Student: The target is a bacterial Knr4/Smi1-like domain-containing protein.

Target sequence: MLKKTTSQKVSTFLNGIDEARLIKALDACVAHLARLGCPVVSLLQPGLTAAEVARFEATLPFQLTEELRAVYRWRNGTRAQEGDILESLWFYPGFYLVSLERACEIFKERKDAPQWRKGWFPLFEDGAGDFFVVPCKKKAANRAPVIGFIHGEPEQLVEYLDVTSMIETLADCYAQGAFFVNADGFLDMDDDAHQRIARQHNPGVTEWQS

Starting minibinder sequence: MSDDETVELDYDLIFALFEFARETGAGALSAAEFLRQAEEEGDDDGSVEMTPGEFRRRTGVDYDDFAEYLRRLAR

Co-folded model of the target and the binder:
């Protein structure tokens, strides 16, 4: 049948991710964080080897997307320790990048929770029960949407088209000054500028239309 | 394809649909909104099933035109 043959070719061989584009956006975020003097720059952990990523993936009932694998080869999230000020960990206002080990622990703790849909894998957290998750499936995919998980909300909505679009949104927010360090020394944002930039990178996402 | 047959869209096909629609100006539903609907409706593999008629109604795109585009990508 056409859909089966074409799906395999598209998802496996012809429309892989633009890894260079993703890494460029990630590096741009780090360069801006360094320019702003943000502590997170020294807390990002070295990237994992493909074999290390595969070992964590083998503990999961699904496969990570190619975008997620590329992120964890780039850097293994944020070293977080007891006593850390959460705002000092932020990769962008409100959220820090979760290490692969921690992300696997969160998934295993939450996979049966009422609002947690099957395969949701956390990439960012605020440390207080909110996440950005990527829906992972038993069949490998190159990319997937990024969903904002807000605890206590009845619906959890797509906020970014994919991980690459999310990271480019963040990088552009730094470049345009929509993200900045406030008087208390923490990352903060110009909400209107953030919404405008997110709308540009994620056309049609309802979250950014207001 | 018969009215009773369904087509199956996974995330990679939905992203390809977004690219097709953007290139041709087709479709009333943005890929972002369709991704949101697919996450709500999708099966355990993340796939949305629909008839070709439902596909046209939801996307504004003729499935045969999209299938031809996919065949070109597969070459």

Tutor: All the structures and outcomes here are computed predictions, untested by experiment.

Student: What happens with Phe15→Trp and Ala32→Leu together in the binder?

Tutor: Phe15, in helix 1, rests against the target's Arg143, Ala144, Leu161 and Asp162, and Ala32, in helix 2, against its Val205. The design ranks worse. The binder shifts: Trp15 hydrogen-bonds to Asp162 but leaves Ala144, while Leu32 moves to target Val158 and Thr206. Extra bulk may be the trouble, though neither replacement can be blamed alone.

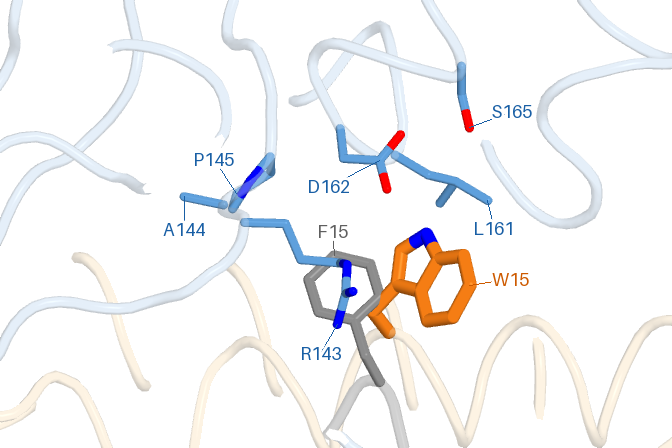
Phe15→Trp, with the old side chain in gray, the new in orange, and target residues including Arg143, Leu161 and Asp162 in blue. Only one of the repeated predictions is pictured each time, with dashes for its possible hydrogen bonds; the text follows the consensus of the predictions, so the two can differ.

Student: And Asp10→His?

Tutor: This loop aspartate has no lasting contact with the target. Predicted binding is reduced. The variant cannot be placed reliably, so the contacts offer no explanation.

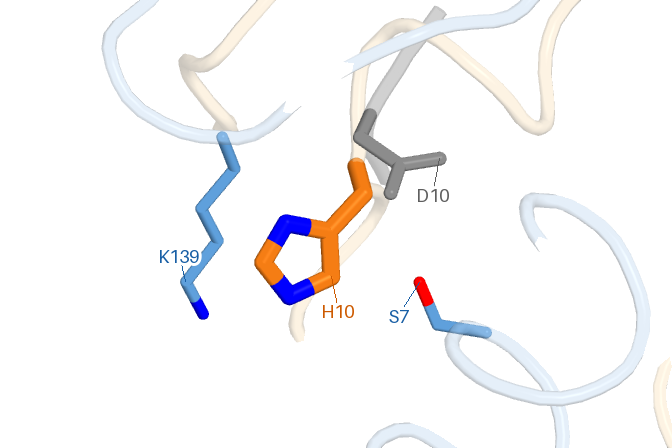
Asp10→His, overlaid on the earlier pose, near target Ser7 and Lys139.

Student: What about Asp12→Thr, in helix 1?

Tutor: Asp12 lies against target Asn142 and hydrogen-bonds to its backbone. This design ranks worse. Threonine touches target Leu14 instead, and the backbone of binder Glu40 bonds to target Arg117. Losing the hold on the Asn142 loop probably outweighs both.

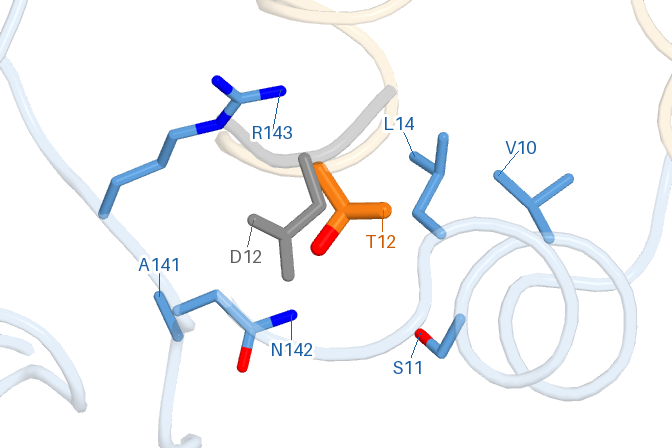
Asp12→Thr, with target Leu14 and Asn142.

Student: How does Glu39→Arg fare?

Tutor: From helix 2, Glu39 hydrogen-bonds to target Trp120 and leans on Pro135 and Ile147. The design ranks far worse, and its pose is uncertain. Arginine cannot accept a hydrogen bond from tryptophan, and the target's nearby Arg117 and Lys137 may repel it.

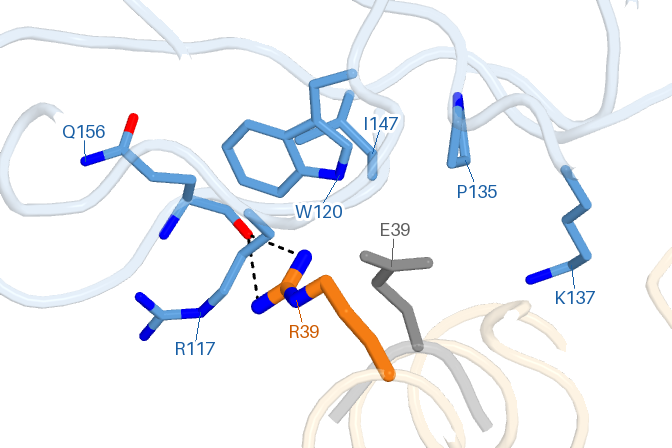
Glu39→Arg among target Arg117, Trp120, Pro135 and Lys137.

Student: What does Asp45→Gln do?

Tutor: Asp45, in a loop, only grazes target Lys137 and Lys138. Predicted binding is essentially unchanged. Glutamine still brushes Lys137, and binder Glu39 gains a salt bridge to target Arg117. Position 45 seems peripheral. Replacements that merely tie are not kept.

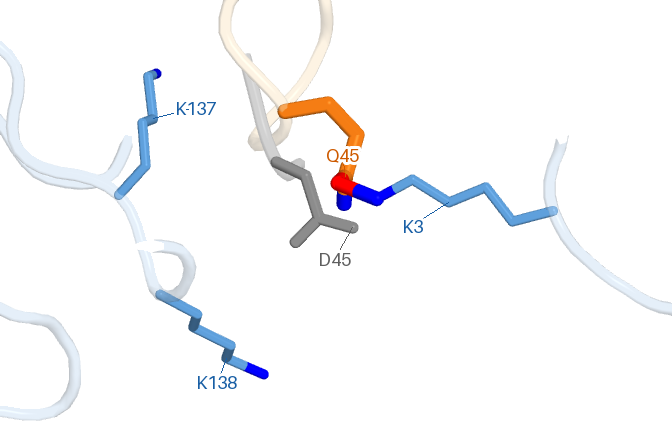
Asp45→Gln near target Lys137 and Lys138.

Student: And Asp12→Tyr?

Tutor: This removes the aspartate bonded to the backbone of target Asn142. Predicted binding is greatly reduced, and no trustworthy pose emerges. Taken with threonine, this suggests that the site suits a small carboxylate, with a large ring especially hard to fit.

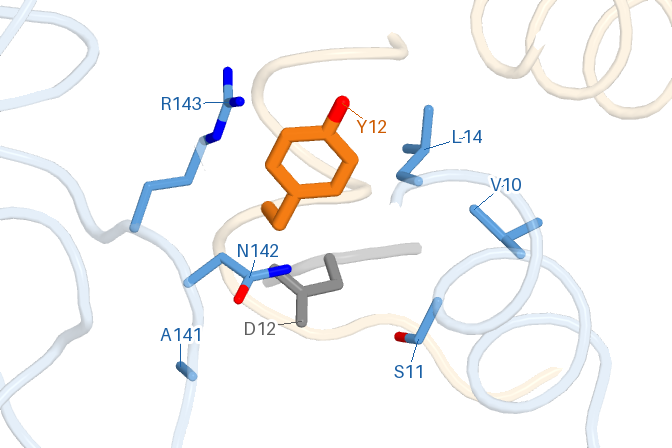
Asp12→Tyr beside target Ala141, Asn142 and Arg143.

Student: How about Glu39→Phe?

Tutor: Glu39 is the contact with target Trp120, Pro135 and Ile147. The design ranks worse. In a shifted pose, phenylalanine meets target Pro135, Ala144 and Pro145, and its backbone bonds to Lys137. Other contacts form, but binder Tyr11 leaves both prolines and Asp12 loses its bond to target Asn142. The ring cannot hydrogen-bond like glutamate and seems to compete for Tyr11's place.

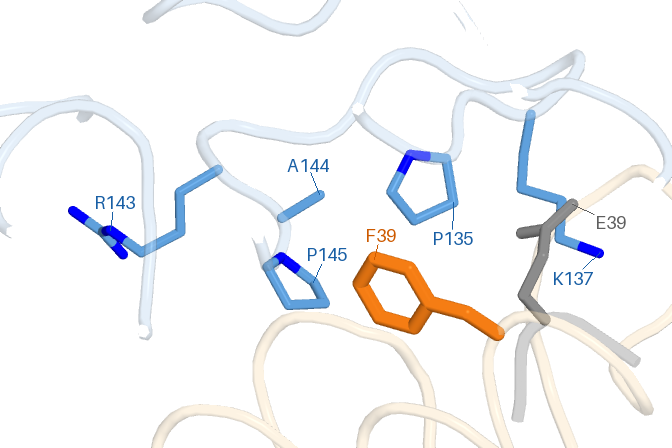
Glu39→Phe, with the old binder overlaid on the new pose, near target Pro135, Ala144 and Pro145.

Student: What comes of Leu13→Val?

Tutor: Leu13, in helix 1, has no consistent target partner. The ranking is about the same. Valine reaches target Val10, a small hydrophobic contact that apparently adds little.

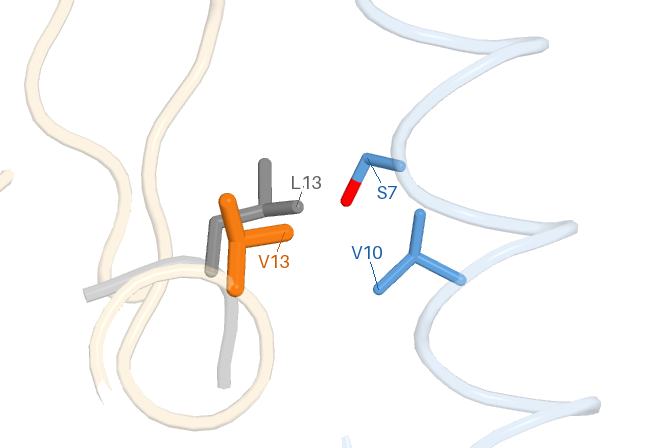
Leu13→Val near target Ser7 and Val10.

Student: And Leu70→Met, in helix 4?

Tutor: Leu70 just brushes target Val10. Predicted binding is about unchanged. The pose shifts and methionine settles against target Phe13 and Leu14, perhaps exchanging one adequate hydrophobic fit for another.

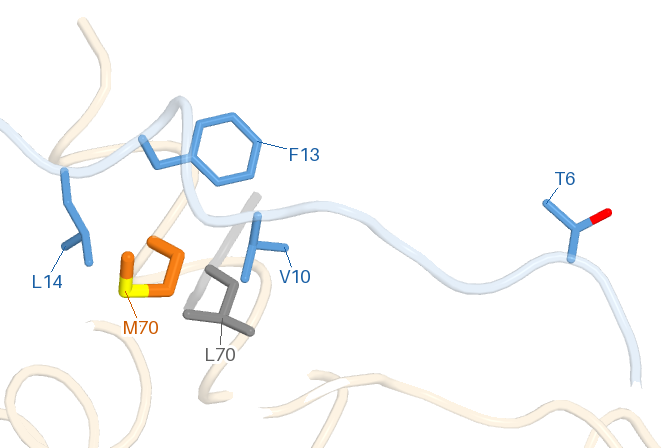
Leu70→Met with target Val10, Phe13 and Leu14.

Student: What about Arg36→Gln?

Tutor: Arg36, in helix 2, hardly reaches target Val158. The variant ranks better and becomes the best design so far. Glutamine lies against target Leu157 and Val158 and hydrogen-bonds to the latter's backbone, so a shorter, neutral amide seems to suit this strand. Binder Glu39 also gains the salt bridge to target Arg117, but that appears in tied designs too.

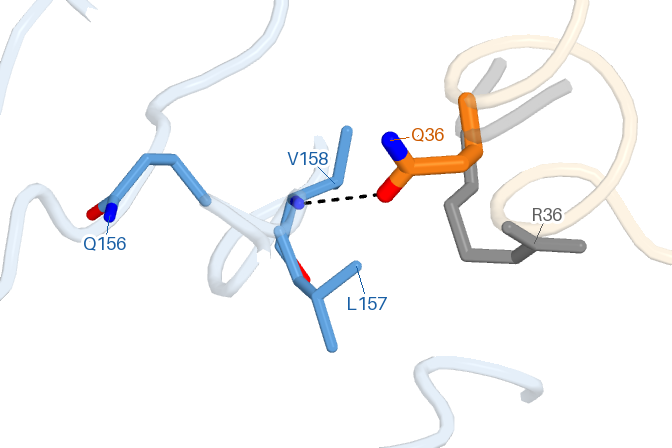
Arg36→Gln beside target Gln156, Leu157 and Val158.

Student: With Gln36 kept, what does Glu8→Asp do?

Tutor: Glu8, in the binder's first strand, rests on target Lys3. The design ranks about level. Asp8 instead bonds through its backbone to target Ser7, possibly an even trade.

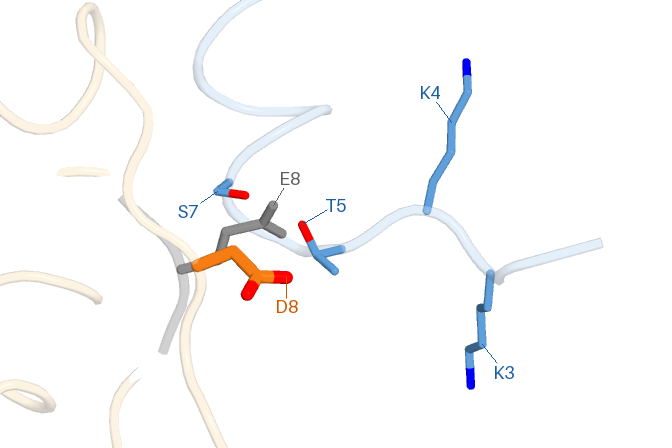
Glu8→Asp near target Lys3 and Ser7.

Student: And Leu13→Val on this background?

Tutor: Here Leu13 skims target Ser7, Val10, Ser11 and Leu14. Predicted binding stays much the same. Valine skims only Ser7. Binder Asp44 gains a salt bridge and a backbone hydrogen bond with target Lys138, while binder Ala32 leaves target Gly204. These changes may be minor or may cancel.

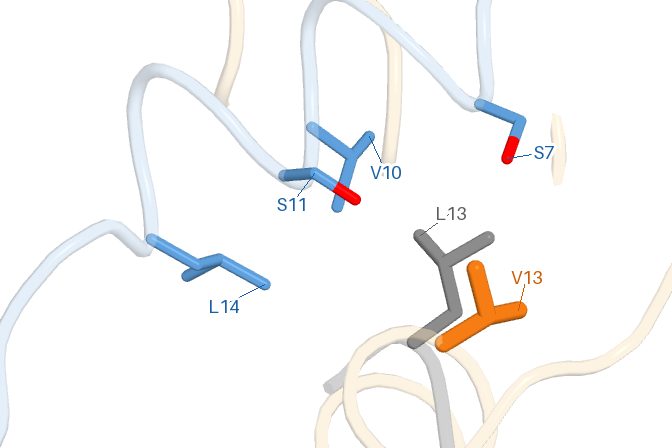
Leu13→Val with target Ser7, Val10, Ser11 and Leu14.

Student: How do Asp4→Thr and Ala74→Gly do together?

Tutor: Asp4, in a loop, has no stable target contact, while Ala74, in helix 4, touches target Phe13. The ranking hardly moves. Neither new residue holds on to the target, and the salt bridge from Asp44 to target Lys138 appears again. The alanine contact looks dispensable, at least in this pairing.

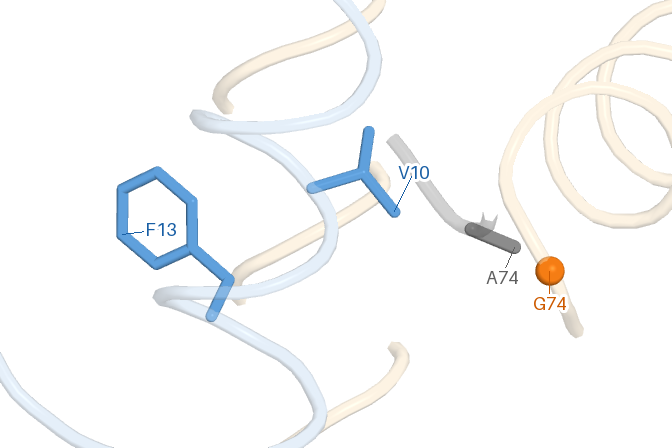
Ala74→Gly near target Val10 and Phe13.

Student: What about Glu8→Tyr with Glu40→Met?

Tutor: Glu8 lies on target Lys3, and Glu40, in helix 2, grazes target Arg117. Predicted binding is improved, and both replacements enter the best design so far. The new residues keep the same partners, so the contacts don't explain the gain. Tyrosine and methionine could suit the aliphatic stems of lysine and arginine, but neither can be credited separately.

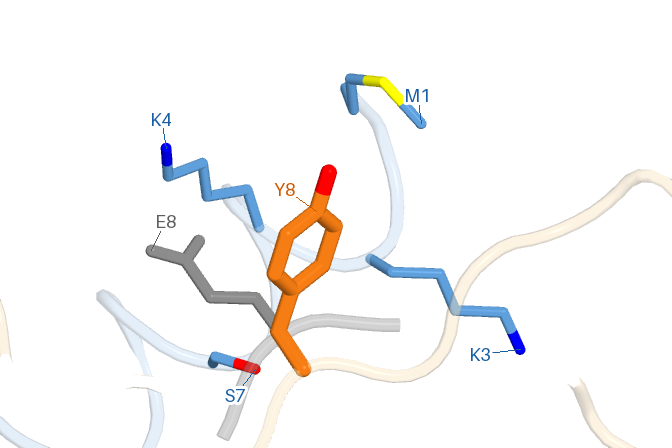
Glu8→Tyr beside target Lys3 and Lys4.

Student: And Tyr11→Arg with Glu39→Ser?

Tutor: Tyr11, in helix 1, nestles among target Pro135, Lys137, Ala144 and Pro145, while Glu39 engages Trp120, Pro135 and Ile147. This design ranks far worse. The binder shifts, with Arg11 bonding to the Pro135 backbone and touching Ala144, and Ser39 touching only Pro135. New contacts elsewhere probably cannot replace the aromatic packing and the Trp120 bond, though each replacement's share is unknown.

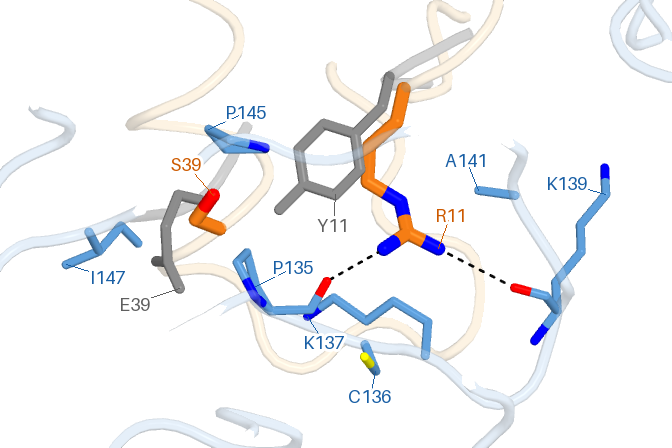
Tyr11→Arg and Glu39→Ser with target Pro135, Lys137, Pro145 and Ile147.

Student: What happens with Gly42→Met?

Tutor: This loop glycine makes no sustained target contact. The variant ranks better, so Met42 joins the best design so far. It lies along target Lys137, plausibly covering the lysine's hydrocarbon stem. Binder Gln36 gains a bond to the backbone of target Gln156, and Asp44 settles against target Lys118, which may also help. However, binder Asp10 loses a salt bridge to target Lys139, and Asp12 a bond to the backbone of target Arg143.

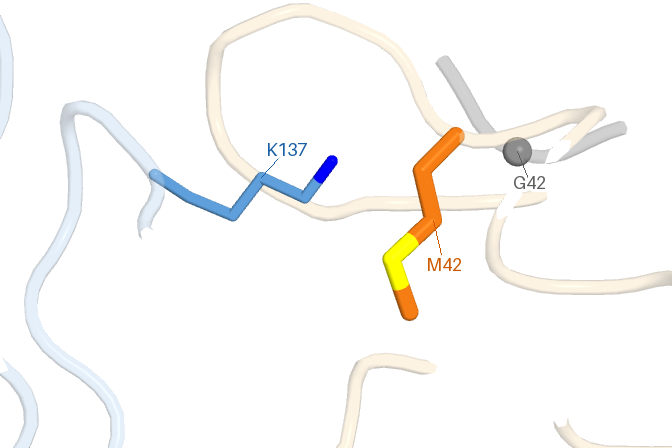
Gly42→Met beside target Lys137.

Student: How about Leu13→Tyr?

Tutor: Leu13 now touches target Ser7. Predicted binding is effectively unchanged. Tyrosine touches the same serine, and since valine also ties, the position appears tolerant of size.

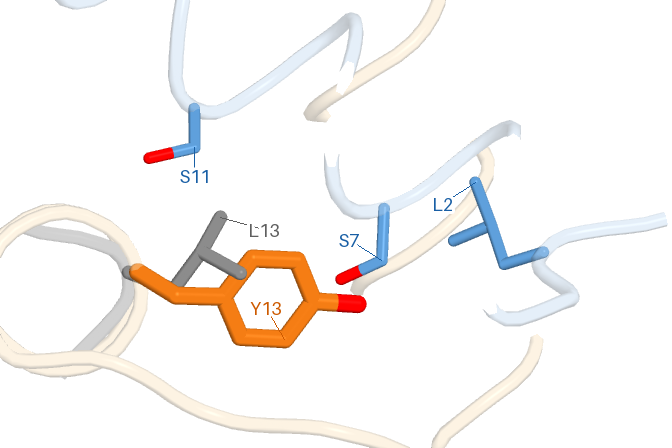
Leu13→Tyr near target Leu2, Ser7 and Ser11.

Student: And Glu39→Trp?

Tutor: Glu39 now has a salt bridge and a backbone hydrogen bond to target Arg117, besides its bond to Trp120 and its contacts with Pro135 and Ile147. Predicted binding is sharply reduced. Tryptophan presses against target Arg117, Trp120, Pro135 and Lys137 but makes none of those polar links. Binder Tyr11 moves from Pro135 and Lys137 toward target Arg143 and Leu161. As with phenylalanine, a ring seems to displace a useful neighbor without doing the carboxylate's job.

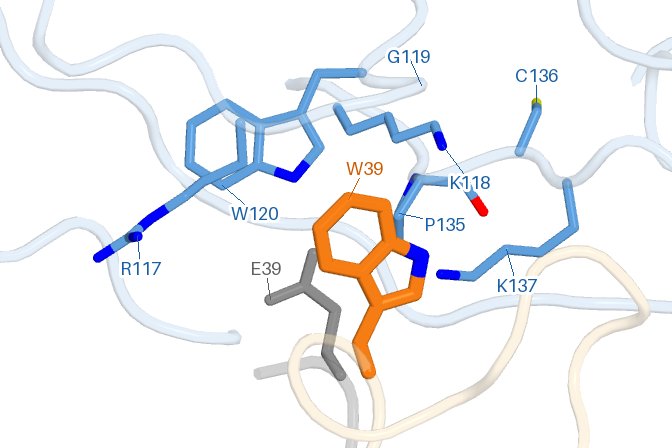
Glu39→Trp among target Arg117, Trp120, Pro135 and Lys137.

Student: Which design is best overall?

Tutor: The one carrying Glu8→Tyr, Arg36→Gln, Glu40→Met and Gly42→Met. It ranks far better than the start, and its interface is predicted with confidence.

Its sequence: MSDDETVYLDYDLIFALFEFARETGAGALSAAEFLQQAEMEMDDDGSVEMTPGEFRRRTGVDYDDFAEYLRRLAR

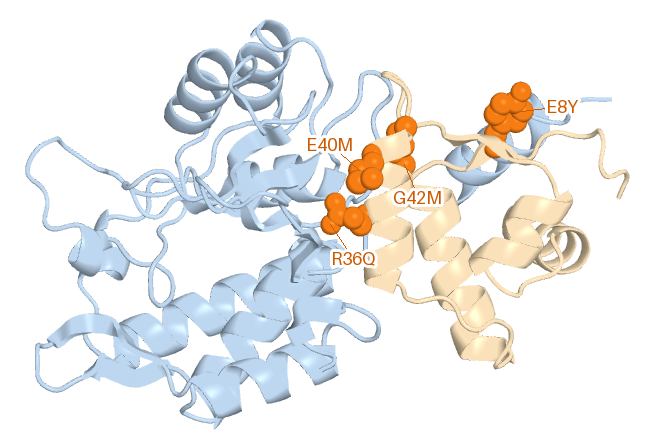
The final complex, with the target in pale blue, the binder in pale orange and the side chains that differ from the start as orange spheres.

Student: So what does this target want from a binder?

Tutor: The predictions most clearly favor two carboxylates: Glu39, facing target Trp120 and Arg117, and Asp12, holding the target's Asn142 loop. They also favor glutamine over arginine at 36, where it bonds to the backbone of target Gln156 and Val158.

The favored design sets aromatic Tyr11 against target Pro135 and Pro145, and Phe15 against target Ala144 and Leu161, although both are varied only in paired replacements. Around these, the predictions favor methionine at 42 along target Lys137 and, as a pair, Tyr8 and Met40 beside target Lys3 and Arg117.

Binder positions 13, 45 and 70 tolerate the replacements tried, as do 4 and 74 together. The predictions argue against a positive charge or an aromatic ring at 39, threonine or tyrosine at 12, histidine at 10, enlarging 15 and 32 at once, and combining arginine at 11 with serine at 39.